Side-chain replacements in a minibinder against a Thalassobaculum DUF4258 domain-containing protein

Target sequence: MIHMWLMGNVTPFRRPINWANLRTDEAEAVIRGRVKPETTGNVIFVPHAWERVSEREITREDVFEILRTGRCHDQPARNERGHWQVIVAKRLAGQRLAGAVTVVYENEDKLVIRTVEWIDPR

Starting binder sequence: MKAKIEAKGDYLNVELEEDGDKAFVIVAFSEKDKAKAKKEYREFLKTEEGKEFFKDVVRIQKEV

Folding the sequences together gives this model.
Amino acid sequence: MIHMWLMGNVTPFRRPINWANLRTDEAEAVIRGRVKPETTGNVIFVPHAWERVSEREITREDVFEILRTGRCHDQPARNERGHWQVIVAKRLAGQRLAGAVTVVYENEDKLVIRTVEWIDPR
Amino acid sequence: MKAKIEAKGDYLNVELEEDGDKAFVIVAFSEKDKAKAKKEYREFLKTEEGKEFFKDVVRIQKEV
Repeated sequence: MIHMWLMGNVTPFRRPINWANLRTDEAEAVIRGRVKPETTGNVIFVPHAWERVSEREITREDVFEILRTGRCHDQPARNERGHWQVIVAKRLAGQRLAGAVTVVYENEDKLVIRTVEWIDPR
Repeated sequence: MKAKIEAKGDYLNVELEEDGDKAFVIVAFSEKDKAKAKKEYREFLKTEEGKEFFKDVVRIQKEV
């Protein structure tokens, strides 16, 4: 009994994700789950976003931490291509709020970064 | 396939290129040995699954 619990053979309890109307807490949970284990293609950057990271002094490392510990800055919404999209944001060193425009795929275990920006104007 | 792979704390920064197509990915991993993590990922890229992954990433980068 106790041995089974310690070996981790218990199915995780998670609320089903309501993909019909994705909420901020659900988007955060999905995003965090997809950046945890080593997989192929956890976080995909469109080429523009990969280049802009260097230009904006928001590093790729910062984006990864935004996804792991950040919070939704807006309500998730379907974008023009029908994918769920949300801005995930975190205050980085120096107290400025950085955001990553993140596409959350419903049927694939993938995240896509479309761009990164400083949200806090100061 | 050309691959630039940089291991950081618990993730890899990956740039891939083949036949003019480019892929830009950050991959989470739990392996503490950075050299081992990079080697295992390079071996993955050589497999049929790794080649399909590259094509999928290129496609996804274009469709969003």

The site lies along a target strand, Val43 to Phe45, and takes in nearby helices and loops. The starting binder pairs its third strand with this one through backbone hydrogen bonds from Phe24 and Ile26. Its Tyr11, Ile26 and Ala28 meet target Phe64, while its second helix and tail lie against target Ile44, Pro47 and Tyr105. All structures here are predicted, and every verdict on binding is computed from them, not measured. Each design is compared with its parent, the best design up to that point.

Following A28Y, the binder is predicted to bind the target far less tightly. Binder Ala28, on the third strand, rests against target Val35 and Phe64. Tyrosine keeps both neighbors and also reaches Lys36, so lost contacts at this position do not account for the result. A likely reading is that a space suited to a methyl group takes an aromatic ring only with strain.

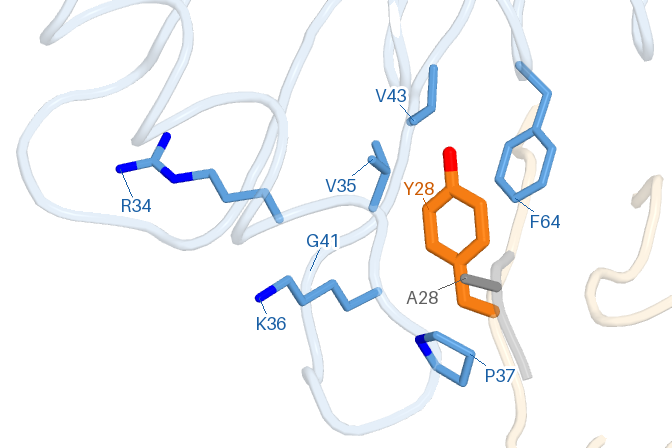
The A28Y replacement near target Val35, Lys36 and Phe64, with the old side chain in gray, the new one in orange and target residues in blue. In every panel, a dashed line is a polar contact in that particular model; the text goes by what most predictions agree on, which may be fewer bonds.

F24S, A28Y and S30I together may render the binder far less potent than the parent, according to the model. No reliable complex emerges, so the new contacts are unknown. Serine removes the binder ring that covers target Pro47 and Trp50, and isoleucine replaces a loop serine that only grazes target Glu38. Since A28Y is damaging alone, the share of the other two cannot be judged.

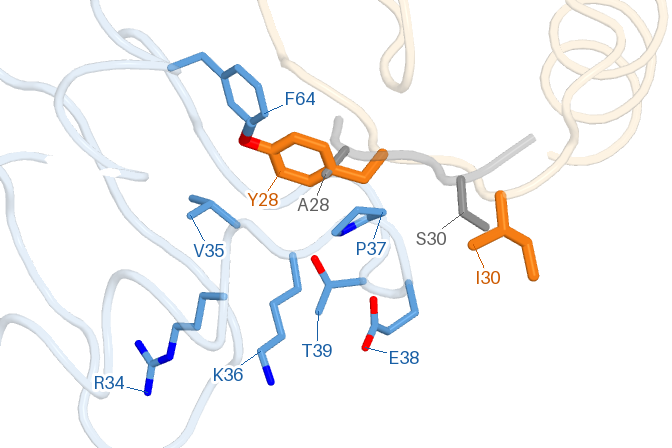
A28Y and S30I, shown with target Val35, Pro37, Glu38 and Phe64.

I26L, E40D and Q61Y: a better binder in the prediction. Binder Leu26 keeps the backbone bond to target Val43 and the contacts with Phe45, Arg60 and Phe64, and adds Trp50. On the second helix, Gln61 meets target Ile44 and Pro47, whereas Tyr61 also covers Phe45 and Val46 and hydrogen-bonds to the Phe45 backbone. Binder Asp40, on the first helix, only brushes target His3 and Trp5. Fuller coverage of nonpolar surface plausibly explains the gain, although no single replacement can be credited. All three are carried forward in the new parent.

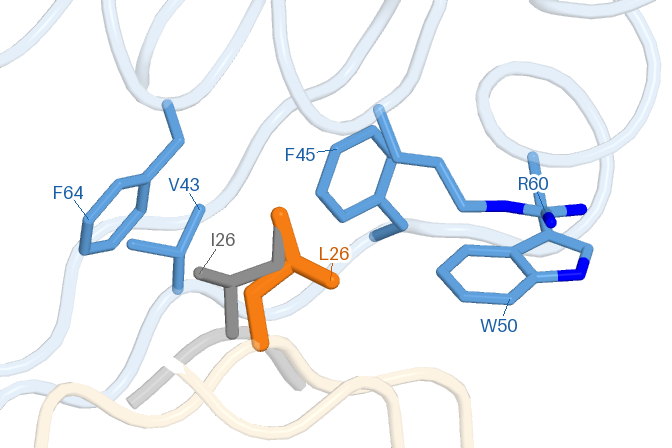
I26L among target Val43, Phe45, Trp50, Arg60 and Phe64.

With L12Y, the binder is expected to hold the target less tightly. Binder Leu12, on the second strand, has only a glancing contact with target Trp5, and tyrosine finds no lasting partner. So small a change at the interface explains little; the larger, more polar ring may fit the binder's own fold less well.

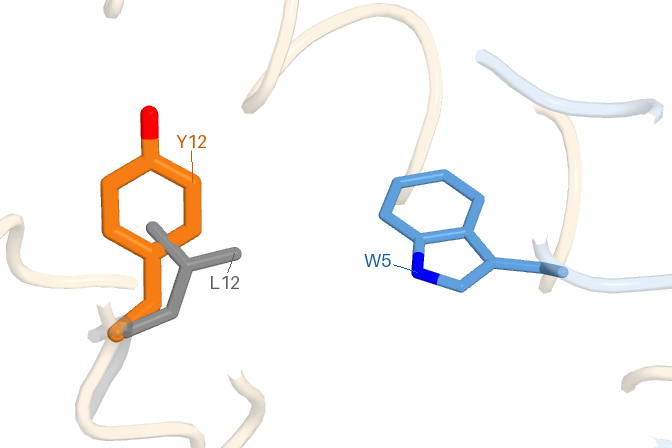
L12Y, shown with target Trp5.

E15R, F24I and F44V may leave the binder much less potent, as modelled. The complex cannot be placed with any certainty. In the parent, binder Glu15 and Phe24 both lie against target Trp50, and Phe44 on the first helix meets target Trp5 and Leu6. The design reverses a charge and removes two aromatic rings at once, and any of these changes could be responsible.

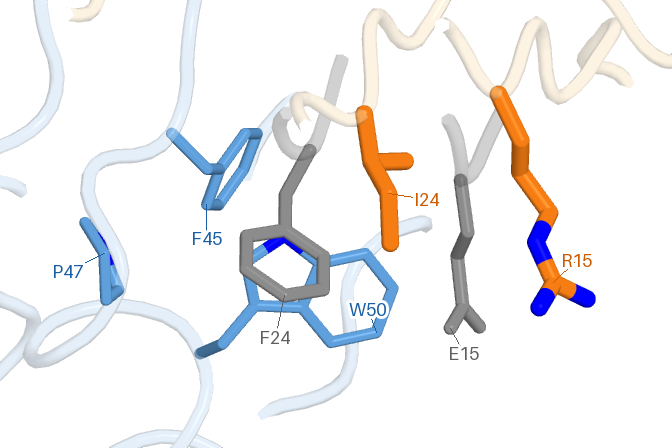
F24I and E15R, shown with target Phe45, Pro47 and Trp50.

Y41F: a much worse binder by prediction. Binder Tyr41, on the first helix, lies against target Trp5, whereas phenylalanine merely skims Ile2. Elsewhere, binder Asn13 loses target Trp50 and binder Ala28 and Ser30 lose Pro37, although Tyr11 gains a hydrogen bond to the target Glu61 backbone. Only a hydroxyl has been removed, which suggests that it helps position this part of the binder, but the contacts do not show how.

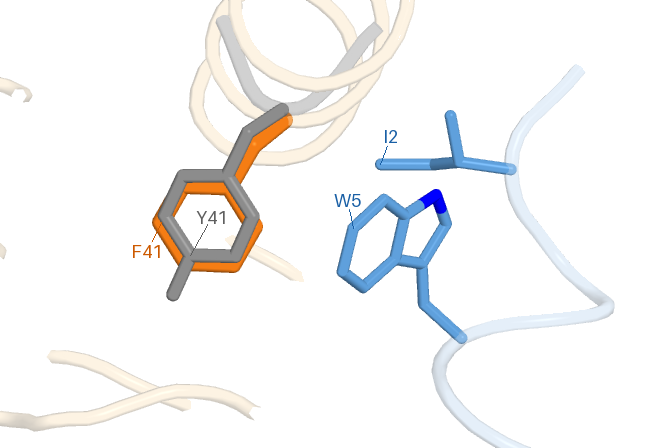
Y41F, shown with target Ile2 and Trp5.

After D10Y, V27W and E49I, the binder is predicted to bind less tightly. Binder Asp10, in a loop, forms a salt bridge with target Arg68, which tyrosine trades for contact with Phe64 and a hydrogen bond to Glu65. On the third strand, Val27 touches target Trp5, while tryptophan lies along Thr40, Gly41 and Asn42. Binder position 49 stays clear of the target. The new contacts may not repay the lost charge pair, though that loss is not tested alone.

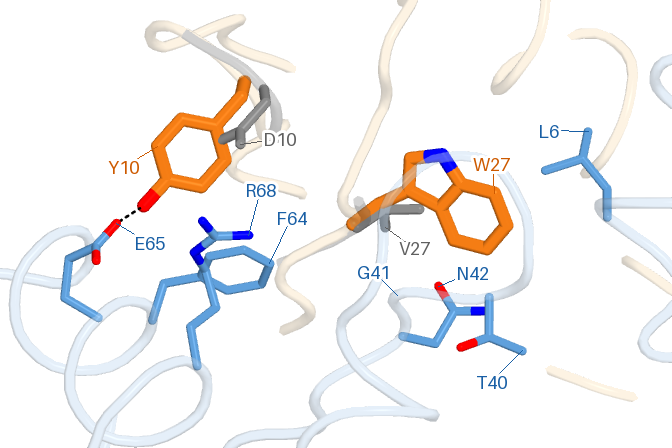
V27W and D10Y, shown with target Thr40, Gly41, Asn42, Phe64, Glu65 and Arg68.

F24K, A37S and D40E may make the binder far less potent in the computed comparison. It adopts a different pose, in which Lys24 hardly reaches target Pro47 and lacks the Trp50 contact and Phe45 backbone pairing of Phe24. Binder Ser37 and Glu40 remain marginal, now near target Thr40. A flexible, charged lysine is a poor substitute for a ring on a proline and tryptophan surface, making F24K the likeliest cause, though an unproven one.

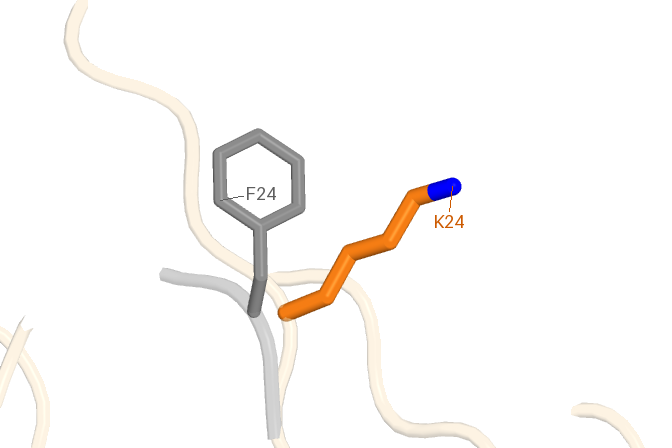
F24K, with the old binder laid onto the new pose and no target residue near enough to be drawn.

V27S: essentially no change in predicted binding. Serine keeps the contact that binder Val27 makes with target Trp5 and adds a hydrogen bond to Asn42. The position appears to accept a small polar side chain, perhaps because the new bond offsets the loss of nonpolar surface. The parent is retained.

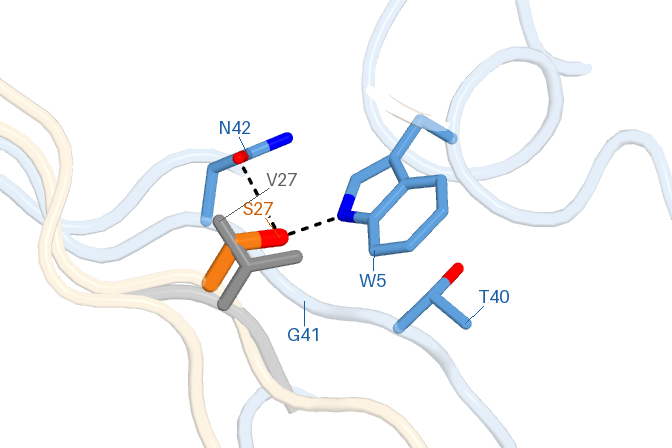
V27S beside target Trp5 and Asn42.

Following E31Q, the binder is expected to bind about as tightly as the parent, which stays in place. Binder Glu31 sits in a loop and just brushes target His3, and glutamine makes no persistent contact. A charge with no firm partner apparently contributes little.

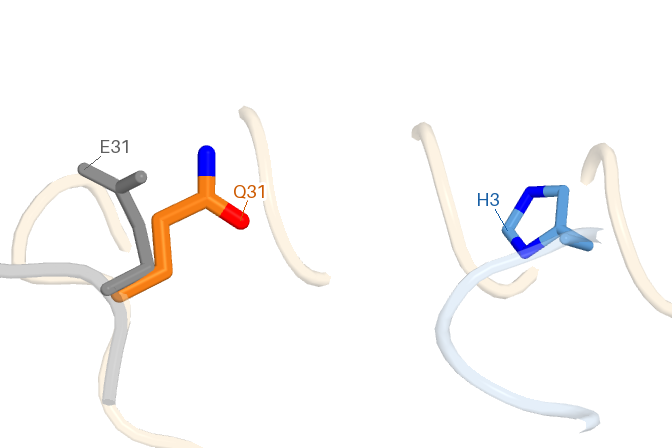
E31Q, shown with target His3.

A37L may leave the binder about as potent as the parent, by prediction. Leucine turns the faint contact between binder Ala37 and target Trp5 into a definite one. Binder Phe29 and Ser30 gain backbone contacts with target Pro37, while Ala28 shifts from Pro37 to Val35. Added bulk near Trp5 seems tolerated but unrewarded, and the replacement is not kept.

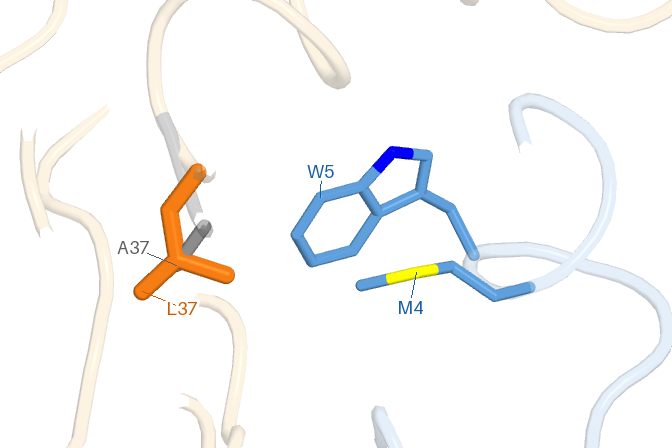
A37L, shown with target Met4 and Trp5.

Y61N: a far worse binder in the model. The pose changes, and binder Asn61 keeps target Val46 and Pro47 but loses Ile44 and Phe45, hydrogen-bonding to the His48 backbone in place of that of Phe45. Asparagine is probably too short and polar to span the stretch of target that tyrosine covers.

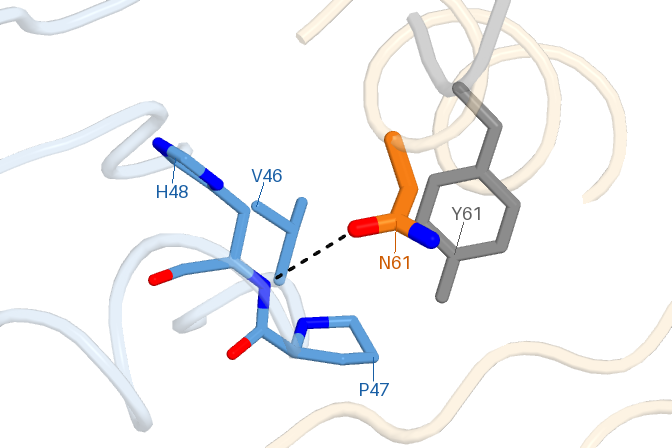
Y61N near target Val46, Pro47 and His48, with the old binder laid onto the new pose.

With V27P, F53H and I60L, the binder is predicted to bind much less tightly. Binder Pro27 gives up target Trp5 and only grazes Thr40 and Gly41. On the second helix, His53 touches target Gly41 where Phe53 touches Asn42, and Leu60 keeps Lys110 but exchanges Val112 for Tyr105 and Glu108. Proline lacks a backbone amide hydrogen and could distort the strand that pairs with the target, but its effect is not separated from the others.

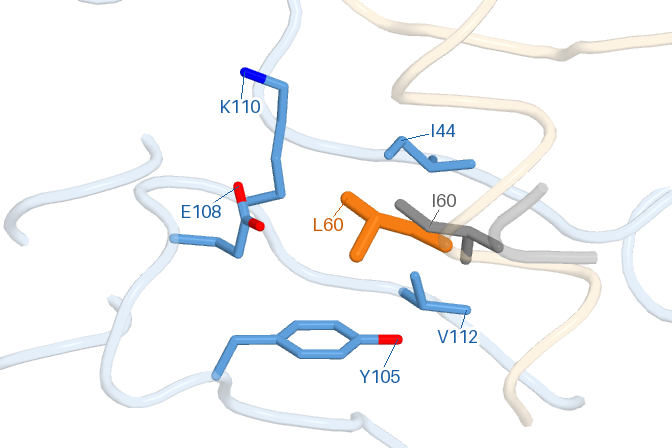
I60L among target Ile44, Tyr105, Glu108, Lys110 and Val112.

F53I may render the binder more potent than the parent, according to the prediction. Binder Phe53 rests on target Asn42, whereas isoleucine sits against Thr40 and Gly41. Binder Val25 also reaches Gly41, and Tyr11 gains target Arg60 and a hydrogen bond to the Glu61 backbone, while Val27, Tyr41 and Phe44 all leave target Trp5. A compact nonpolar side chain may let the target loop around Thr40 settle closer. This design becomes the parent.

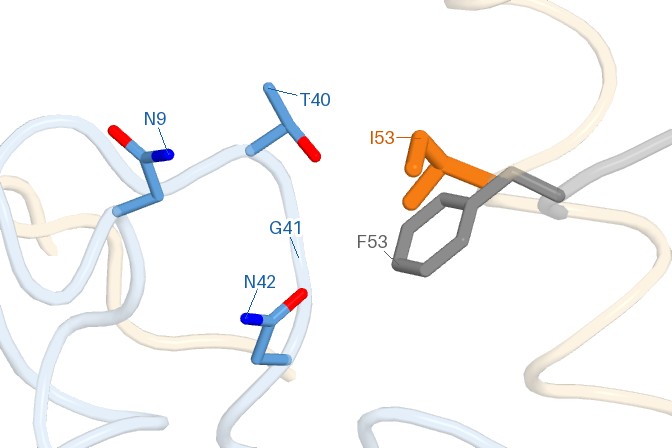
F53I beside target Thr40, Gly41 and Asn42.

Y61N, made in this new parent: a much worse binder by computation. The pose again changes, and binder Asn61 retains only target Pro47, losing Ile44, Phe45, Val46 and the hydrogen bond. The same result in two backgrounds supports the view that Tyr61 helps anchor the second helix.

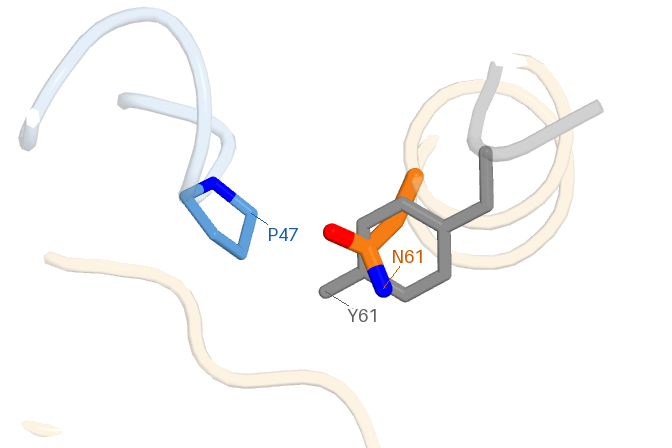
Y61N near target Pro47, with the old binder laid onto the new pose.

Following S30K, the binder is expected to bind about as tightly as the parent, which is retained. Binder Ser30 now hydrogen-bonds to target Glu38, and lysine instead lies against Pro37 and Glu38. No salt bridge appears despite the opposite charges, so this loop position seems to swap one modest interaction for another.

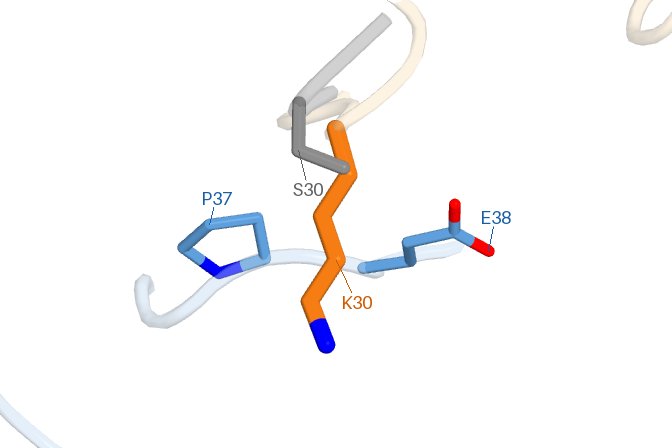
S30K beside target Pro37 and Glu38.

Y41M, I60L and K62E may render the binder far less potent, as modelled. In this parent, binder Tyr41 lies against target Thr40 and hydrogen-bonds to its backbone; methionine does neither and meets Ile2. Binder Leu60 keeps target Tyr105 and exchanges Lys110 for Ile44 and Val112, while Glu62 loses the backbone hydrogen bond that Lys62 makes to target Arg81. The result fits the earlier cost of removing the Tyr41 hydroxyl, though the other replacements may contribute.

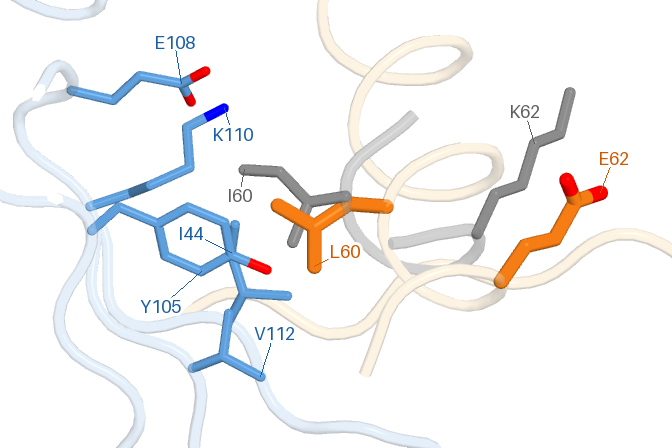
I60L and K62E, shown with target Ile44, Tyr105, Glu108, Lys110 and Val112.

F24S, A28Y and Y61L: a far worse binder in the prediction. The model gives no dependable arrangement of the two chains. The design removes both binder rings that meet target Pro47 and enlarges Ala28, which here fits against target Pro37, Thr39 and Phe64 and pairs with the Thr39 backbone. With these changes combined, nothing can be concluded about Leu61 alone.

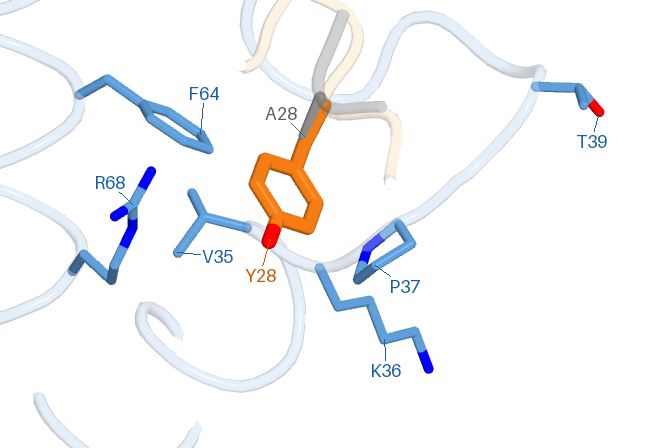
A28Y, shown with target Pro37, Thr39 and Phe64.

The best design overall carries I26L, E40D, F53I and Q61Y. It is predicted to bind better than the starting binder, and its interface is modelled with confidence.

Final binder sequence: MKAKIEAKGDYLNVELEEDGDKAFVLVAFSEKDKAKAKKDYREFLKTEEGKEIFKDVVRIYKEV

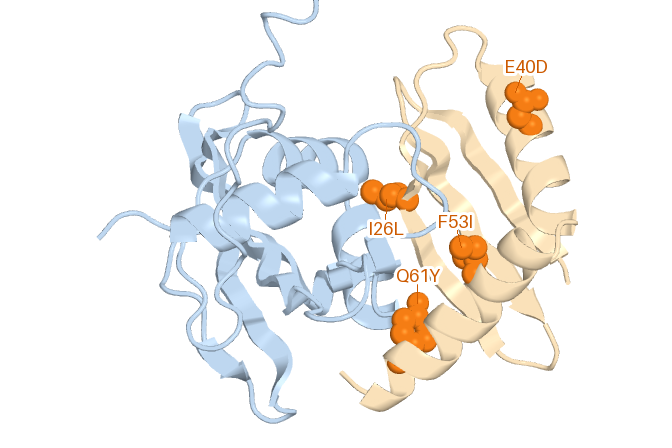
The whole final complex, with the target in pale blue, the binder in pale orange and the side chains that differ from the start as orange spheres.

For this target, the predictions favor a binder strand that pairs with target Val43 and Phe45 and presents nonpolar side chains to the surface around them. The best design has Phe24 over target Pro47 and Trp50, Leu26 among Phe45, Trp50, Arg60 and Phe64, and Tyr11 against Arg60, Glu61 and Phe64. Binder Asp10 and Arg59 add salt bridges to target Arg68 and Glu108. These choices are supported by contacts and combined replacements only.

Single replacements give firmer guidance. The predictions favor a small residue at binder position 28, tyrosine at 61 to span target Ile44 to Pro47, tyrosine with its hydroxyl at 41, and a compact nonpolar isoleucine at 53 beside target Thr40 and Gly41. Binder positions 27, 30, 31 and 37 accept the single changes tried without predicted gain. The choices to avoid are tyrosine at 28 or 12, asparagine at 61, phenylalanine at 41 and, less certainly, loss of the ring at 24 or proline within the pairing strand.